Side-chain recognition between a minibinder and a putative structural protein

An arginine stood out at the site studied here, a long, charged side chain next to a tyrosine on a β-strand, with loops nearby. It belonged to the target, a putative structural protein, or possibly one domain of it.

Target sequence: MAVIRLDKIAGVHLESVVHTAEMKNGYFVQLGALVAGETELYEVKVPAVDADLKKEFVLVSAPEVMVDPRKAGLKHFVIEAGTTARAYHLVKGDVITLTEDLIDGTPVKNQFVVPQAGSMKLEASADGGSVEVSLVLEVVRETTLGYDNTKAFQLRVIKA

The starting design was a 63-residue minibinder: GHYYFDDYTNREPNRAFRLAREEYPDAEYYIQEYYEGDYEVLVATVEEGDEIVLILHFRRRRR

Predicted starting complex, target first:
């Protein structure tokens, strides 16, 4: 199950987003066009090429339904296509924790995770700067999240 | 203080957080999100040092 935690957030700045495909909490996306007839709801834009990575990202975080432990086989939470979700702008110094399935590659303490073209998931990056990106997080430590102790990584925003 | 906002647009929390950062520039924010019946809820607990200085409670109907 994908789980996030907003450990320390200094710059709470909210957006409302919607996407034509399903999303998960802990995805990072960009703001597209304002939805017709709306005043604050934006379509999600997933960067297509490396040049798009210079535009600002927002963190998708919608409330999750509590899993009933007596009902084995319950599916993990997803944000269904066409469903409005909350998203956060992050600032330097913010700290979040993401489960391992939200990050491509293997995060390493004191290295980095960054957005990537063609995906809503962050990816591990040894140098954090091989491609110009608008968002870089430093891997602070490995930890666990959720009642089942899913492997997770605590991340600090060092560029946003 | 404890402030409660119902049926908000994003403008209300964004303004509230901006004002909180101005008043408490060194504070840390702890965010909780959950559903409560037909409502989505966001609670921000603002701490300066070891003291809670502000609690902001926002809820609105699911979309």
């Amino acid at each position: 199950m994908a789980v996030i935690r907003l450990d320390k957030i200094a710059g709470v700045h909210l957006e409302s987003v919607v996407h034509t495909a399903e999303m998960k909490n802990g995805y990072f996306v960009q703001l597209g066009a304002l939805v017709a007839g709306e005043t604050e709801l934006y379509e999600v834009k997933v960067p297509a090429v490396d040049a798009d990575l210079k535009k600002e990202f927002v963190l998708v975080s919608a409330p999750e339904v509590m899993v009933d432990p007596r009902k084995a086989g319950l599916k993990h939470f997803v944000i269904e296509a066409g469903t409005t979700a909350r998203a956060y702008h992050l600032v330097k110094g913010d700290v979040i924790t993401l489960t391992e399935d939200l990050i491509d590659g293997t995060p390493v303490k004191n290295q980095f995770v960054v957005p990537q073209a063609g995906s809503m998931k962050l990816e591990a990056s040894a140098d954090g700067g091989s491609v110009e990106v608008s968002l870089v997080l430093e891997v602070v430590r490995e930890t666990t999240l959720g009642y089942d102790n899913t492997k997770a990584f605590q991340l600090r925003v060092i560029k946003a | 203080g404890h402030y409660y906002f119902d049926d908000y647009t994003n403008r209300e929390p964004n303004r509230a957080f901006r004002l909180a950062r101005e008043e408490y520039p060194d504070a840390e924010y702890y965010i909780q999100e959950y559903y409560e019946g037909d409502y989505e809820v966001l609670v921000a607990t603002v701490e300066e040092g070891d003291e809670i200085v502000l609690i902001l409670h926002f809820r609105r109907r699911r979309r």

All structures and binding effects here were model predictions, and experiments might show something different. Each mutant was made from, and compared with, the best design up to that point, called the current lead.

Introducing N10P into the binder was predicted to weaken binding. Neither this mutant nor the starting design could be placed reliably on the target, so contacts offered no explanation. Proline lacks a backbone amide hydrogen as well as asparagine's polar side chain, and either might have mattered in the first helix. The starting design remained the current lead.

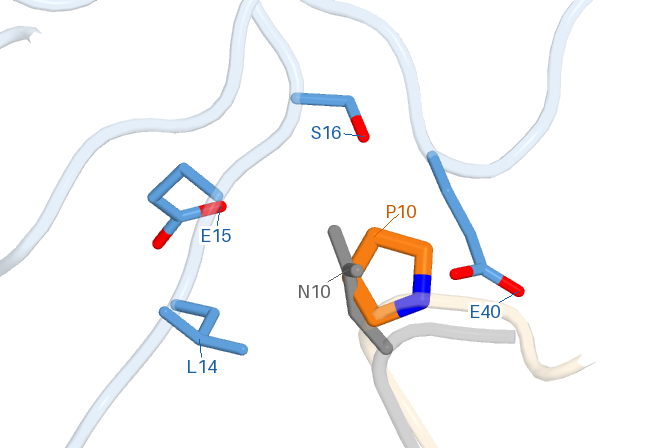
The binder's N10P swap, with the old side chain in gray, the new one in orange and target residues L14, E15, S16 and E40 in blue. Throughout, dashed lines are the polar contacts of just the one model drawn; the text follows the consensus of the predictions, so the two can differ.

P13M came out far ahead of the current lead in the predictions. The binder now took up a well-defined position, with M13 of its first helix resting against target L14. Methionine's flexible, nonpolar chain probably suited the leucine, and removing proline may also have helped the helix. This mutant became the current lead.

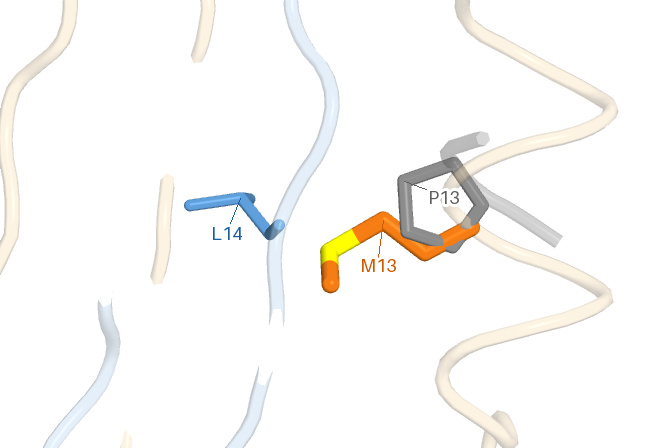
The binder's P13M swap beside target L14.

The predicted outcome of N14Q, Y29V and Y34H together was a large loss of engagement. In the lead, binder N14 lay against target H13 and hydrogen-bonded to the backbone of target L14. Binder Y29, on the second strand, made a backbone-to-backbone hydrogen bond with target I9 and covered the loop from I9 to V12, while binder Y34 only grazed target P63. The mutant had no dependable binding mode, and no single swap could be blamed.

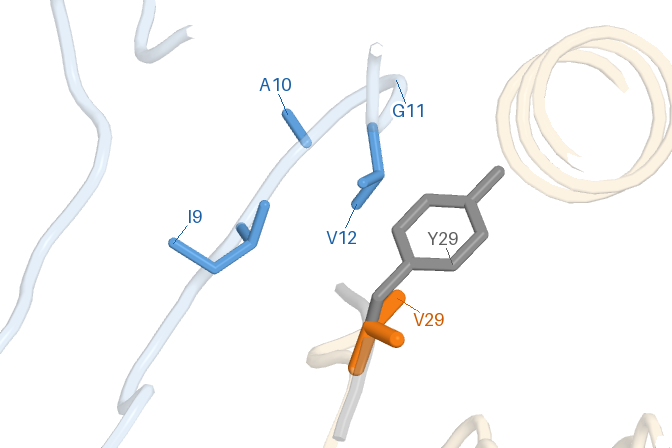
The binder's Y29V swap with target I9, A10, G11 and V12.

Against F17S, the current lead was predicted to remain much the better binder. On the binder's helix, F17 had leaned on target V12. Serine kept that contact and added a hydrogen bond to the valine's backbone. Nearby, binder Y29 lost touch with V12, while binder M13 reached it and binder I31 met target I9. These additions apparently could not replace a broad aromatic face against a nonpolar residue.

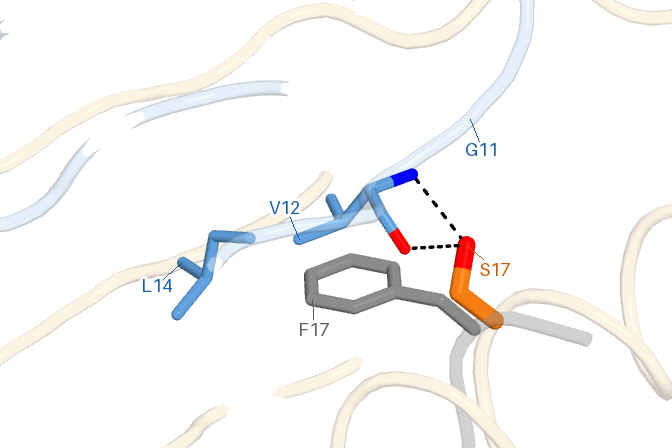
The binder's F17S swap with target G11, V12 and L14.

Introducing N10Y, F17M and Y29F was predicted to weaken binding greatly. In the lead, binder N10 hydrogen-bonded to target S16 and met target E40 through packing and a backbone hydrogen bond, while binder F17 and Y29 shared target V12. The mutant found no settled placement. Two swaps were chemically mild, but their effects could not be separated from that of the bulky new tyrosine.

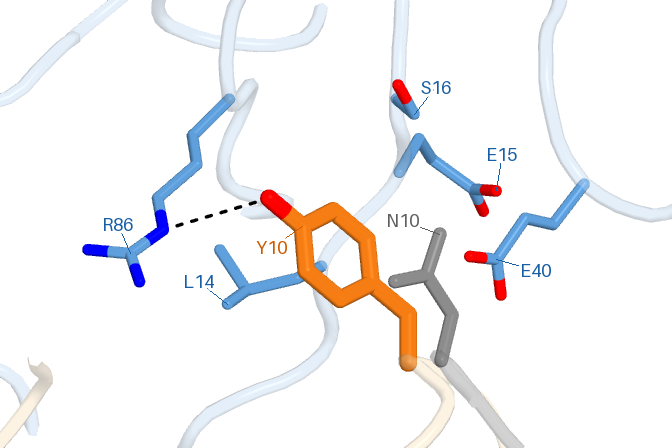
The binder's N10Y swap with target L14, E15, S16, E40 and R86.

L42D was computed to fall far behind the current lead. L42, on the binder's third strand, had nestled against target R86, and the mutant could not be positioned with confidence. Aspartate might seem a natural partner for arginine, but arginine also has a hydrocarbon stem. A short, charged group probably made a poor substitute for leucine there, or in the binder's own fold.

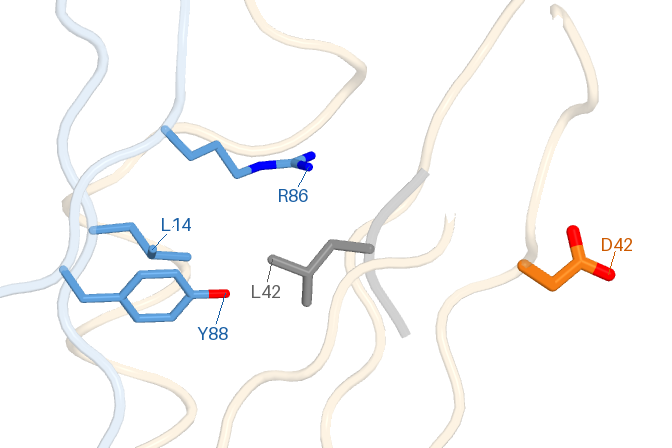
The binder's L42D swap, laid onto the earlier design's pose, with target L14, R86 and Y88.

For A27T, Y29Q and L42E together, the modelled result was a large loss. Binder A27, in a loop, had only brushed target I9 and A10. The other swaps removed the ring covering the target's I9 to V12 loop and the leucine beside target R86. No clear binding mode remained, plausibly because both packing groups had become polar, though the shares were unknown.

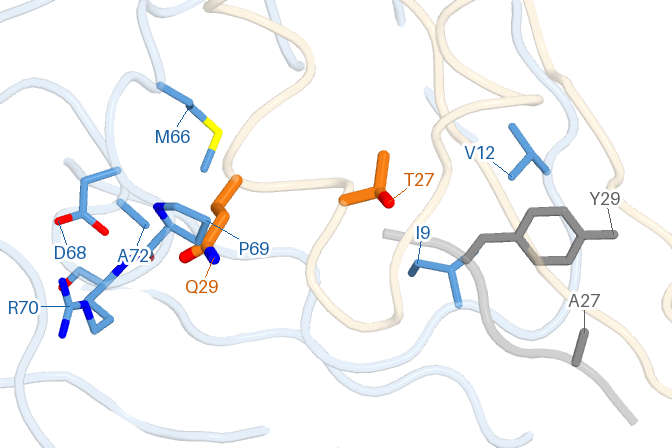
The binder's Y29Q and A27T swaps, laid onto the earlier design's pose, with target residues including I9, V12, M66 and P69.

With F5Y, L19E and R21K, the current lead was predicted to be outperformed. Binder positions 5, on the first strand, and 19, on the helix, had no lasting target contact before or after. Binder R21 had skimmed target A10 and G11, whereas K21 hydrogen-bonded to the A10 backbone. Lysine's amino group suits a backbone carbonyl, but the other swaps might have contributed through the fold. All three were carried forward.

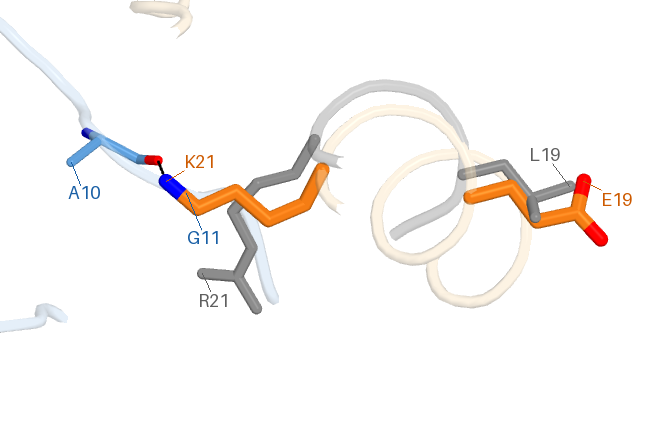
The binder's R21K and L19E swaps with target A10 and G11.

Putting Y29L into the binder was predicted to weaken binding sharply. Tyrosine had spanned target I9, A10, G11 and V12. Leucine touched only V12, and the backbone hydrogen bond to I9 was gone. Since leucine has the same backbone atoms, the result suggested that the tyrosine side chain had helped hold the two chains in register.

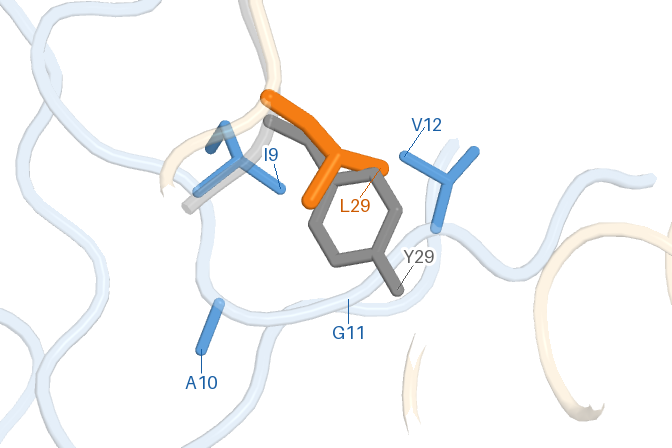
The binder's Y29L swap with target I9, A10, G11 and V12.

The mutant combining N10V, N14I and K21R came out far behind the current lead in the calculations. It replaced the binder residues that had hydrogen-bonded to target S16 and to the backbones of target L14 and A10, and its placement became uncertain. Valine and isoleucine cannot form side-chain hydrogen bonds, a likely cost, although the return to arginine could also have contributed.

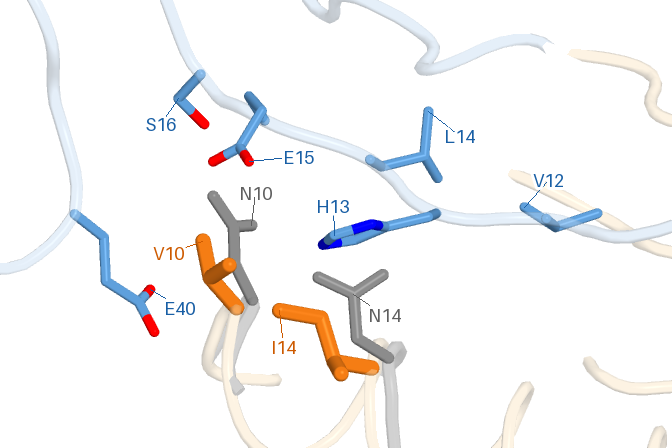
The binder's N14I and N10V swaps, laid onto the earlier design's pose, with target residues including H13, L14, S16 and E40.

The predicted outcome of E33I was essentially no change. On the binder's second strand, E33 had formed a salt bridge with target R86, hydrogen-bonded to target S61 and Y88, and lain against target P63 and Y88. Isoleucine simply packed against P63 and R86. Binder N10 gained a hydrogen bond to R86, binder L42 lost contact with it, and binder I31 exchanged target L6 for V12 and Y88. Gains and losses seemingly balanced, and the swap was not kept.

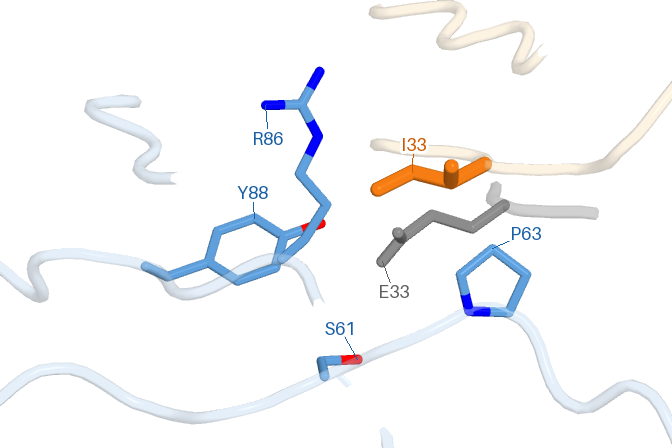
The binder's E33I swap with target S61, P63, R86 and Y88.

Set against M13I, the current lead was expected to be by far the better binder. Isoleucine still touched target L14, but binder Y29 lost target V12, and binder I31 moved from target L6 to V12. Branching close to the backbone may have disturbed a fit that slender methionine allowed. Nonpolar character alone did not seem sufficient.

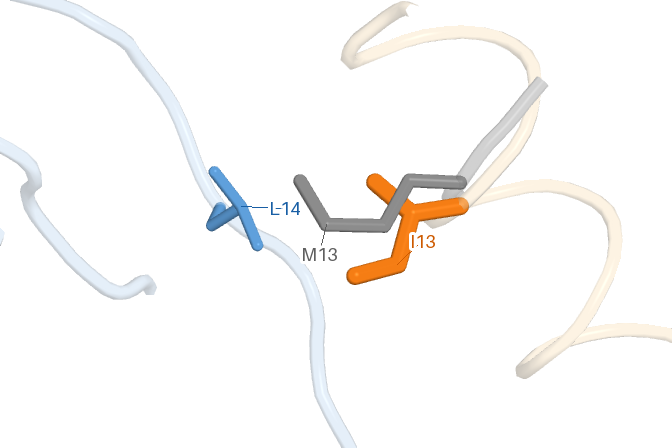
The binder's M13I swap beside target L14.

Introducing A27P, Y34F and E40D was predicted to weaken binding severely. Binder A27 and Y34 had made only glancing contacts, but the binder's E40, on its third strand, had packed against target R86 and formed a salt bridge with it. The mutant had no reliable docking arrangement. Aspartate's shorter reach was one possible cause, and proline's constraint on the loop another.

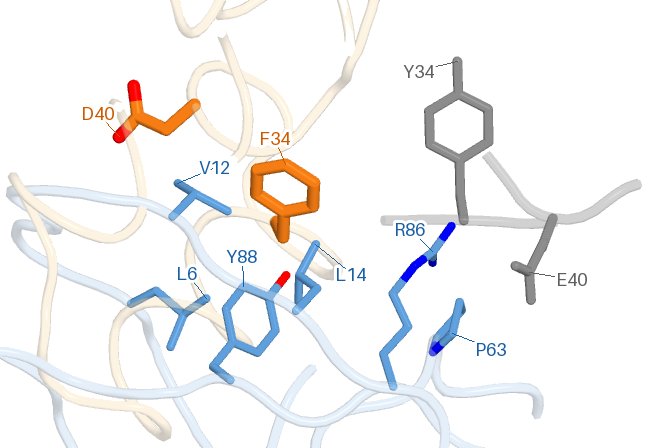
The binder's E40D and Y34F swaps, laid onto the earlier design's pose, with target residues including P63, R86 and Y88.

F17I finished far behind the current lead in the predictions. Phenylalanine had rested on target V12, whereas the isoleucine mutant could not be placed convincingly. Together with the serine result, this suggested that the position depended on the ring's size and flat shape.

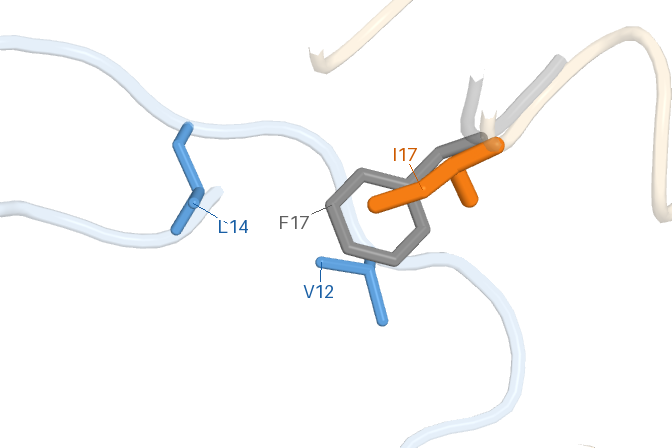
The binder's F17I swap with target V12 and L14.

The computed effect of D6E, N10I and E28D was a large loss of engagement. Binder position 6 still had no steady target contact, and binder D28 preserved the salt bridge to target K8. Binder I10 kept the contacts with target E40 but lost the hydrogen bond to target S16. Binder R60 also moved away from target R86, and binder R63 from target T84. The missing hydrogen bond was a plausible cause, though it was not isolated.

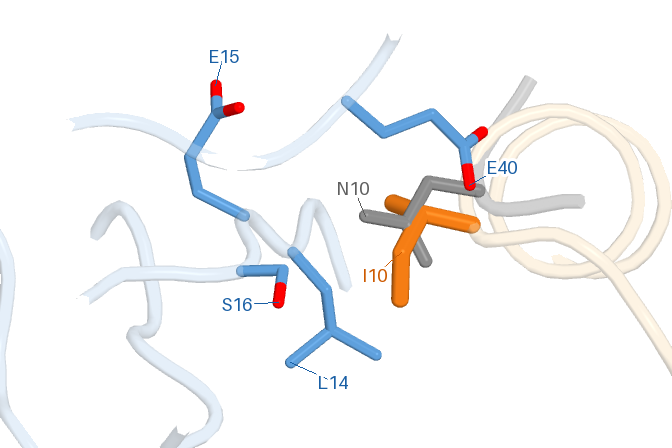
The binder's N10I swap with target L14, E15, S16 and E40.

With E28N, E33I and D50G, the current lead was predicted to be surpassed. Binder N28 still touched target K8 but gave up the salt bridge, and loop position 50 made no steady contact in either form. Binder I33 again met target P63 and R86, with the same neighboring shifts as before, and binder R63 lost a salt bridge to target E38. E33I alone had made no clear difference, so the gain presumably needed at least one other swap, but the contacts did not explain it. This mutant became the current lead.

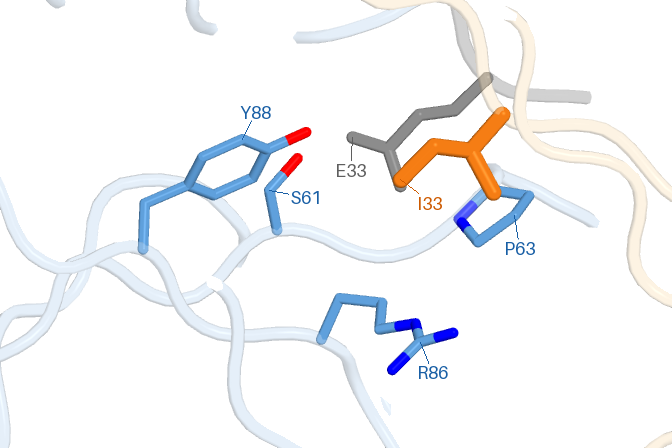
The binder's E33I swap among target S61, P63, R86 and Y88.

Introducing Q32N was predicted to leave binding about the same. Neither amide, on the binder's second strand, engaged the target consistently, which probably explained the tolerance. Binder R63 regained its salt bridge with target E38, while binder R11 lost a backbone hydrogen bond with target E40. The lead was unchanged.

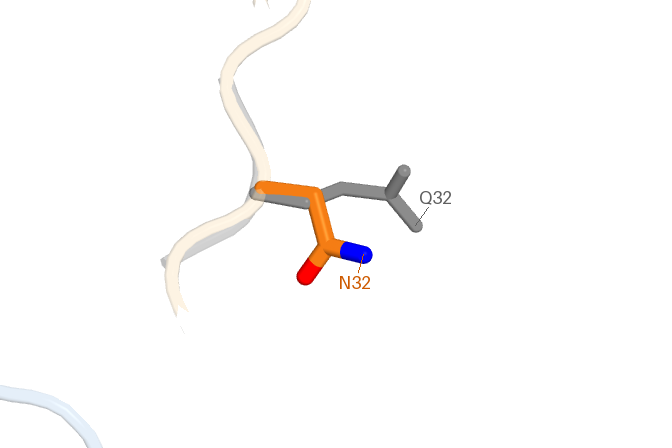
The binder's Q32N swap, with no target residue near enough to be drawn.

Y29R was predicted to come out far behind the current lead. Tyrosine's hold on the target's I9 to V12 loop gave way to an ill-defined complex. Arginine is large but flexible and charged, and it probably could not reproduce the ring's fit on this uncharged stretch. The swap was dropped.

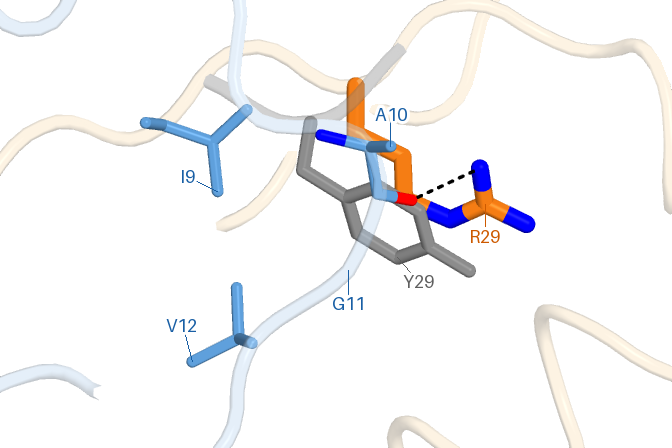
The binder's Y29R swap with target I9, A10, G11 and V12.

The best design overall carried F5Y, P13M, L19E, R21K, E28N, E33I and D50G. It had a confidently modelled interface and was predicted to bind far better than the start.

Final sequence: GHYYYDDYTNREMNRAFREAKEEYPDANYYIQIYYEGDYEVLVATVEEGGEIVLILHFRRRRR

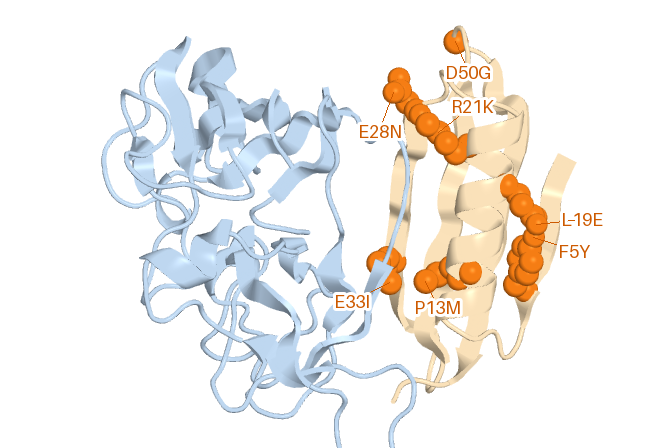
The whole final complex, with the target in pale blue, the binder in pale orange and the side chains that differ from the start as orange spheres.

The predictions favored a binder that covered the target's I9 to L14 stretch with well-shaped, largely nonpolar side chains: methionine at 13 against target L14, phenylalanine at 17 against target V12, and tyrosine at 29 along the loop, its backbone bonded to target I9. Around these they favored hydrogen-bonding groups, with binder N10 reaching target S16 and R86, and binder N14 and K21 reaching the target's backbone, although that evidence came mostly from combined swaps.

Near target R86, the favored binder offered a salt bridge from its own E40 and a hydrogen bond from Y8, and it retained L42. Its I31, I33 and Y35 together covered target V12, Y88, P63 and V65, with glutamate serving about as well as isoleucine at 33, and its R60 paired with target E40. The predictions argued against smaller or non-aromatic residues at binder positions 17 and 29, proline or isoleucine at 13, an acid at 42 and, less certainly, loss of the asparagines at 10 and 14. Overall they favored preserving a close fit over simply adding hydrogen bonds or opposite charges.